Biochemist: What surface does the binder cover? The target is an XRE-family helix-turn-helix domain from an actinomycete DNA-binding transcriptional regulator.

Target sequence: MSRVRAAQLPPVAVRRSIRRRANASLRDMGLTLGVSPMTVLRWEHGTSEPRLENAIAYRRLLDALHEATR

Starting nanobody: QVQLVESGGGSVQAGGSLRLSCAASGQTGSLSTAGWFRQAPGKEREGVAALIVTINVRYYADSVKGRFTVSLDNAKNTVYLQMNSLKPEDTALYYCAANLEGYDGDDDFDDVVYWGQGTQVTVSA

In silico complex, binder last:
Amino acid sequence: MSRVRAAQLPPVAVRRSIRRRANASLRDMGLTLGVSPMTVLRWEHGTSEPRLENAIAYRRLLDALHEATR
Amino acid sequence: QVQLVESGGGSVQAGGSLRLSCAASGQTGSLSTAGWFRQAPGKEREGVAALIVTINVRYYADSVKGRFTVSLDNAKNTVYLQMNSLKPEDTALYYCAANLEGYDGDDDFDDVVYWGQGTQVTVSA
Repeated sequence: MSRVRAAQLPPVAVRRSIRRRANASLRDMGLTLGVSPMTVLRWEHGTSEPRLENAIAYRRLLDALHEATR
Repeated sequence: QVQLVESGGGSVQAGGSLRLSCAASGQTGSLSTAGWFRQAPGKEREGVAALIVTINVRYYADSVKGRFTVSLDNAKNTVYLQMNSLKPEDTALYYCAANLEGYDGDDDFDDVVYWGQGTQVTVSA
């Protein structure tokens, strides 16, 4: 399904790297995605997984940050 | 410390346009992210658009992409949401939210986000 592909996330270590290279805080990510900064931290550590809708949004934000820093 | 005041809400027919404003006052030094959220009756609040100021990254929910534009006027400390091609499903209470620049660490910090009071947008068929 195209939504399942849109929800595919990079490996957890890469998620933190993308954010850090963009100089985006956990608070920036949380505000943008409508989740707490702690939730984003847990996603970066792999101690929780976003559900489909949050995974789609998170993937899109990570892609945008990666593109802005390429 | 920071107050956010929304304006520009109202009633409009489908296909119409509105521009929401969010004026920031007080200690507004370095805004880090500014965004717009909405909540319809009986539904969860959802993110609509956000701007990460320092890297000029704009983010939009799929339901509004291509129709809504978020922007910042630094001179006026005002965040805008331009809403075009409005649909009845866009009817909601719209909130502005922002945080200030701070540490970028992975520590447990308080989630300090400033919120406006909300402005109603009603789109009739």

Structural biologist: A mostly helical face, with basic Arg16, Arg19 and Arg20, a stretch from Leu26 to Leu41 mixing charged and hydrophobic side chains, and a patch around Leu61. Numbering runs sequentially along each chain, without an antibody scheme. All structures and binding changes here are computed, with a model rating each variant's interface, and none is measured.

Biochemist: The first step is G105P, in the nanobody's CDR3.

Structural biologist: Gly105 has no stable contact. The mutation is predicted to strengthen binding and enters the parent sequence, the best design so far. Pro105 lies against target Ser25 and forms backbone hydrogen bonds with Arg19 and Leu26, probably because its ring stiffens the loop in a suitable shape.

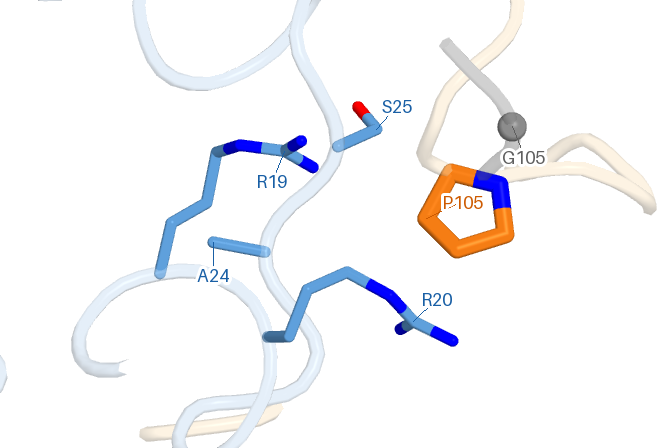
G105P near target Arg19, Arg20 and Ser25, with the old side chain gray, the new one orange and target residues blue. Throughout, dashed lines are the polar contacts of just the one model drawn; only those that persist from model to model count as bonds in the text.

Biochemist: What about N99Y, L100G and F109L together?

Structural biologist: In CDR3, Asn99 hydrogen-bonds to target Arg27's backbone and touches Leu31, while Leu100 and Phe109 graze Arg27. The variant scores far below the parent sequence, with no reliable placement. Tyrosine may be too bulky, but any of the three could be responsible.

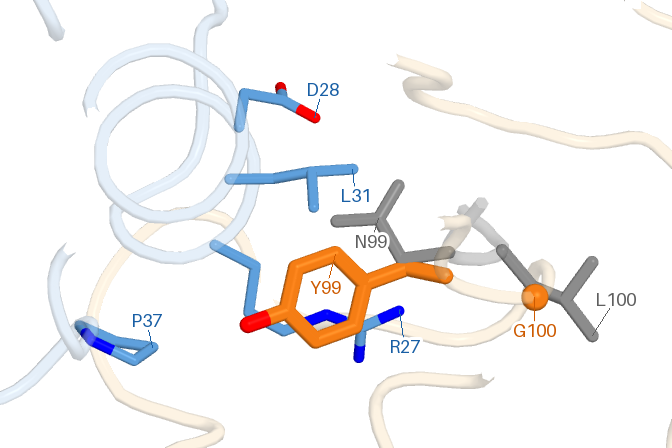
N99Y and L100G near target Arg27, Asp28 and Leu31.

Biochemist: And D108P?

Structural biologist: Asp108, in CDR3, rests on target Pro37 and Met38. This is expected to hurt badly. Proline keeps both contacts, but binder Pro105 loses its bond to Arg19, and contacts with Leu31 and Leu61 go elsewhere. A second proline may strain the loop in this sequence.

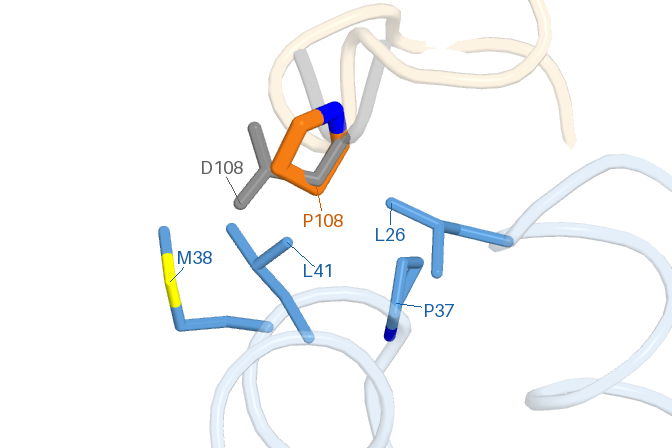
D108P beside target Pro37 and Met38.

Biochemist: How do T33I, Y59E and D108Y fare?

Structural biologist: CDR1's Thr33 hydrogen-bonds to target Asp28 and touches Leu31. CDR2's Tyr59 covers target Thr32, Ala57, Arg60 and Leu61, and Asp108 meets Pro37 and Met38. The combination is far inferior by the score and has no dependable pose. Trading the broad aromatic ring for a charge could be costly, though that mutation is not isolated.

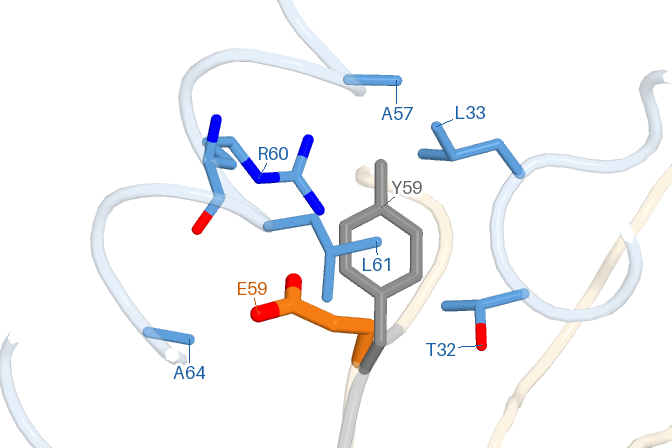
Y59E, laid onto the earlier pose, near target Thr32, Ala57, Arg60 and Leu61.

Biochemist: Take N99H with D110Q.

Structural biologist: Asn99 meets target Arg27 and Leu31, while CDR3's Asp110 has no lasting contact. Binding is predicted to weaken sharply. Yet His99 adds hydrogen bonds to target Asp28, and Gln110's backbone bonds to Arg27, so the contacts don't explain the drop.

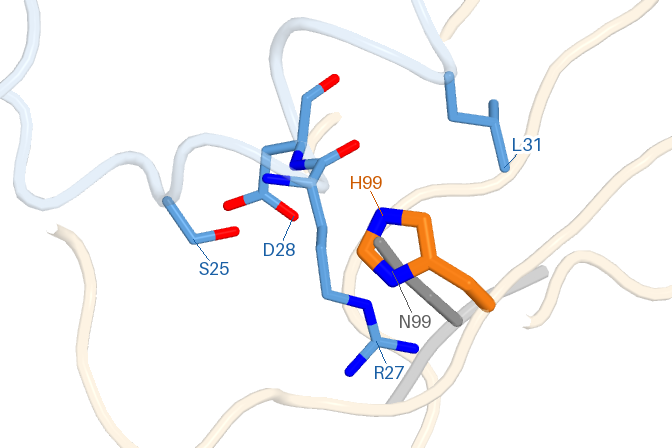
N99H among target Arg27, Asp28 and Leu31.

Biochemist: What does I52A do?

Structural biologist: Ile52, in CDR2, leans on target Asp28. Alanine scores far lower, and the binder's placement becomes uncertain. The larger hydrophobic side chain probably fills space or supports the loop.

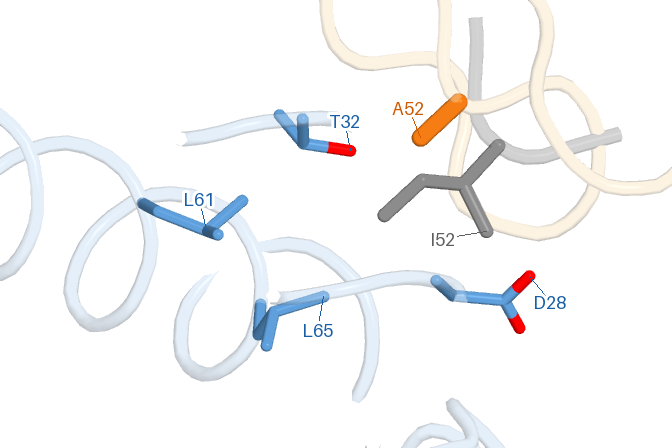
I52A near target Asp28 and Thr32.

Biochemist: And P105S, D106S and D110E?

Structural biologist: Pro105 engages target Arg19, Ser25 and Leu26, and its neighbor Asp106 forms salt bridges with Arg16, Arg19 and Arg20. Asp110 has no steady partner. The set is expected to hurt. Neither serine holds a contact and Glu110 only brushes target Arg27, suggesting that lost rigidity, lost charge or both release the loop.

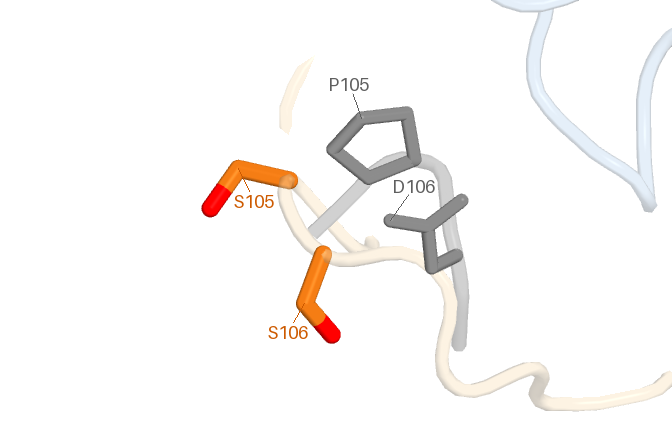
D106S and P105S, with the old binder laid onto the new pose and no target residue close enough to draw.

Biochemist: What happens with N99G?

Structural biologist: Asn99 has its bond to target Arg27 and its contact with Leu31. Glycine is greatly inferior by the score, leaving no trustworthy pose. Alongside the tyrosine and histidine variants, this suggests that asparagine's particular size and polarity suit the site.

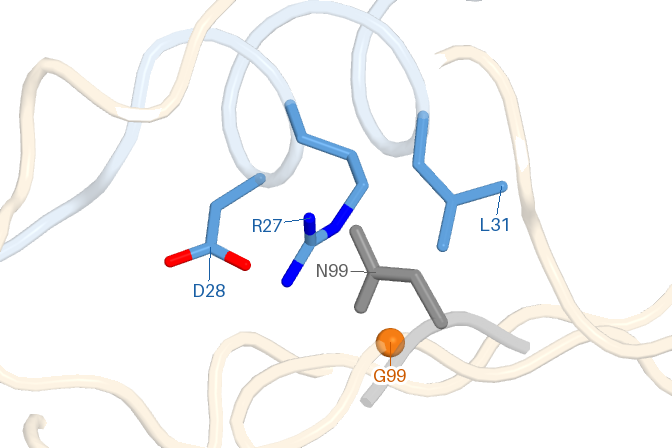
N99G near target Arg27, Asp28 and Leu31.

Biochemist: How about A50T and D104H?

Structural biologist: CDR2's Ala50 touches target Thr32, and CDR3's Asp104 skims Arg27. The score is about level, so the parent sequence stays. Thr50 keeps its contact and His104 makes no steady one, so both positions may have some latitude.

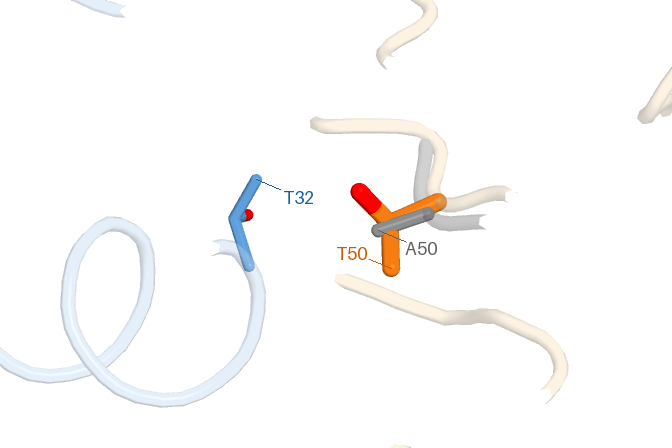
A50T beside target Thr32.

Biochemist: And S32D with I55P?

Structural biologist: Ser32, in CDR1, hydrogen-bonds to target Asp28, and Ile55, in CDR2, sits against Ala22. The pair is predicted to weaken binding greatly, and no clear pose emerges. Aspartate may repel target Asp28, or proline may distort CDR2.

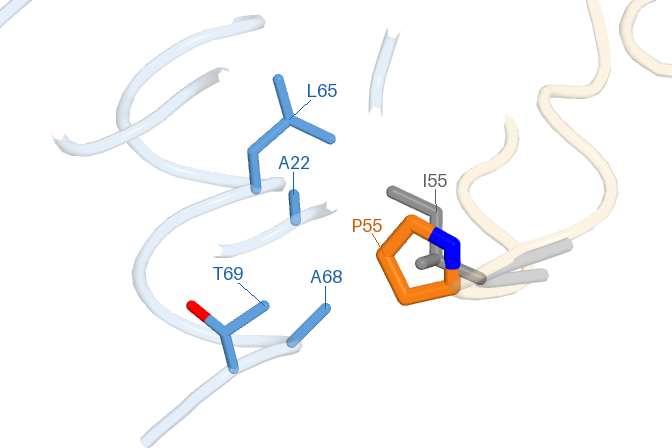
I55P near target Ala22 and Leu65.

Biochemist: What about D108P combined with F109S?

Structural biologist: Asp108 contacts target Pro37 and Met38, while Phe109 just reaches Arg27. This scores above the parent sequence and replaces it. Pro108 now nestles among target Leu26, Pro37, Met38 and Leu41, and Ser109 has no stable contact. Since D108P alone scores far lower, the smaller neighbor probably lets the proline settle into this hydrophobic patch. F109S is untested alone.

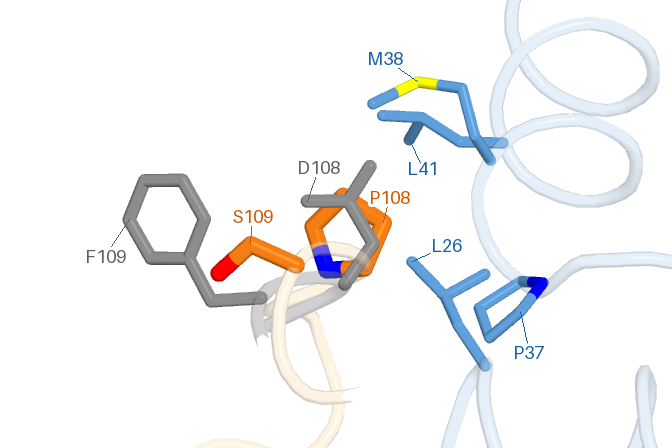
D108P and F109S near target Leu26, Pro37, Met38 and Leu41.

Biochemist: Then V113I?

Structural biologist: Val113, in CDR3, lightly touches target Leu31. Predicted binding is essentially unchanged, and valine stays. Isoleucine lies against target Arg27, but the extra carbon apparently adds little.

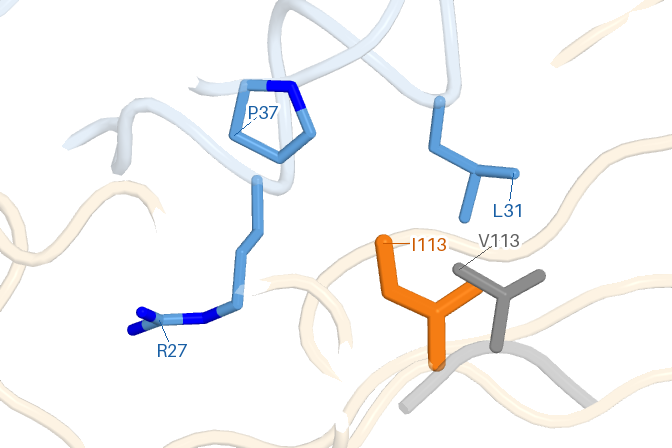
V113I near target Arg27 and Leu31.

Biochemist: How do A50P and I52T compare?

Structural biologist: Ala50 touches target Thr32, and Ile52 touches Asp28. The variant falls far below the parent sequence. Pro50 keeps its contact, but Thr52 does not, and binder Thr33 and Asn99 lose target Leu31. That fits a need for bulk at position 52, although the proline could also disturb the strand.

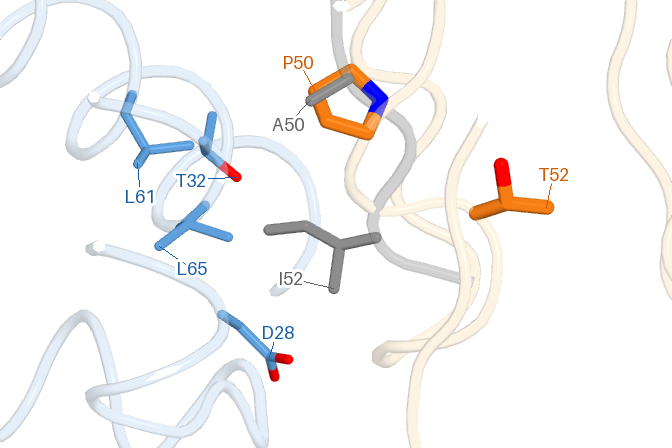
I52T and A50P near target Asp28 and Thr32.

Biochemist: And G102D with D106T?

Structural biologist: CDR3's Gly102 grazes target Arg27, and Asp106 pairs with the three arginines. These mutations are expected to hurt considerably. Neither new residue holds a contact, and binder Pro105 loses target Arg19 and Ser25. Removing the salt bridges is a likely cause, though Gly102's flexibility may matter too.

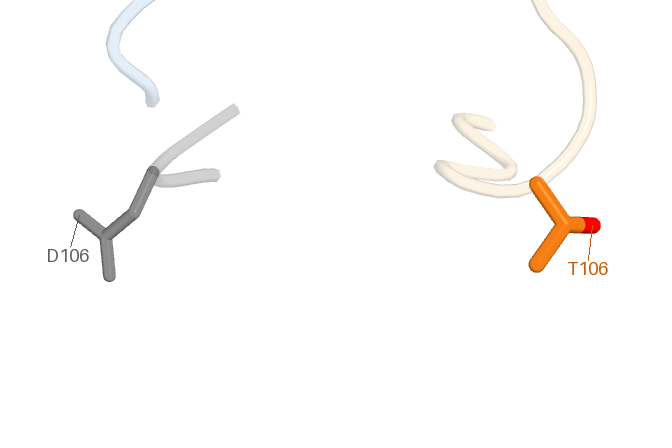
D106T, with the old binder laid onto the new pose and no target residue close enough to draw.

Biochemist: What does T33R give?

Structural biologist: Thr33 bonds to target Asp28 and contacts Leu31. Arginine is far inferior by the score, with no credible placement. Its charge complements Asp28, but there is probably too little room for it.

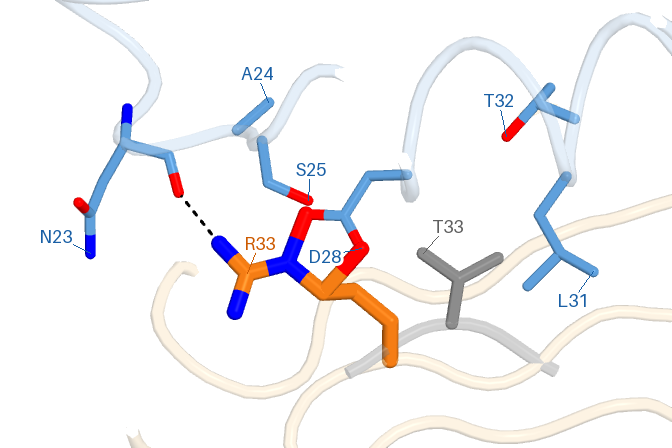
T33R near target Asp28, Leu31 and Thr32.

Biochemist: And T33A, A34V and V112G?

Structural biologist: Thr33 has those same contacts, while CDR1's Ala34 and CDR3's Val112 have no steady ones. Together they are predicted to strengthen binding and are kept. Ala33 still touches target Asp28 without the hydrogen bond, Val34 brushes Leu31, and Gly112 stays clear. Binder Ile55, Ala97 and Asn99 gain contacts with target Leu65, Leu31 and Arg27, respectively. The surfaces may fit more closely, but no single mutation can be credited.

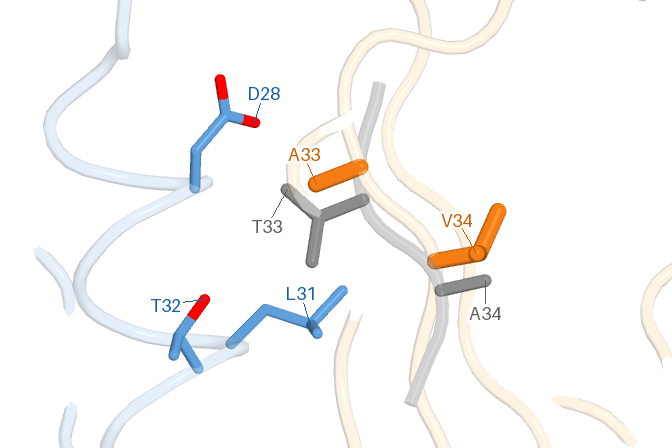
T33A and A34V near target Asp28, Leu31 and Thr32.

Biochemist: Which design is best overall?

Structural biologist: That one, carrying T33A, A34V, G105P, D108P, F109S and V112G. It scores far above the start, with a confidently predicted interface.

Final sequence: QVQLVESGGGSVQAGGSLRLSCAASGQTGSLSAVGWFRQAPGKEREGVAALIVTINVRYYADSVKGRFTVSLDNAKNTVYLQMNSLKPEDTALYYCAANLEGYDPDDPSDDGVYWGQGTQVTVSA

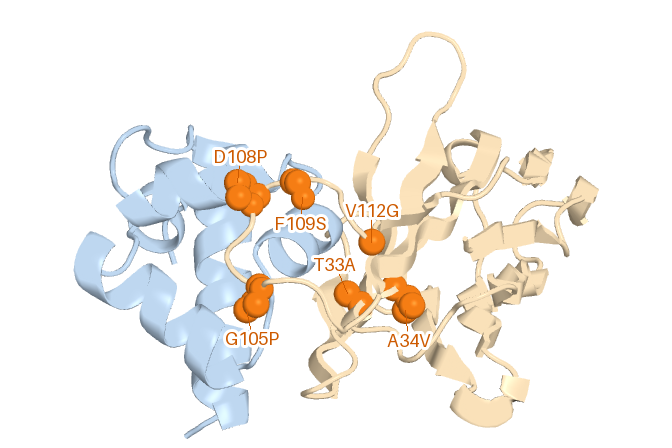
The final complex, with the target pale blue, the binder pale orange and side chains that differ from the start as orange spheres.

Biochemist: So what does this target want from a binder?

Structural biologist: The predictions favor an acidic Asp106 facing the target's arginine cluster, a rigid Pro105 presenting its backbone, and Pro108 in the hydrophobic patch, provided serine accompanies it at 109. Around target Arg27, Asp28 and Leu31, they favor compact, polar Asn99, hydrophobic Ile52 and small residues at binder positions 32 and 33. Aromatic Tyr59 covers the patch at target Leu61, though it is never varied alone.

They argue against arginine at binder position 33, shrinking Ile52, replacing Asn99 and, less certainly, removing Asp106's charge or placing an acid opposite target Asp28.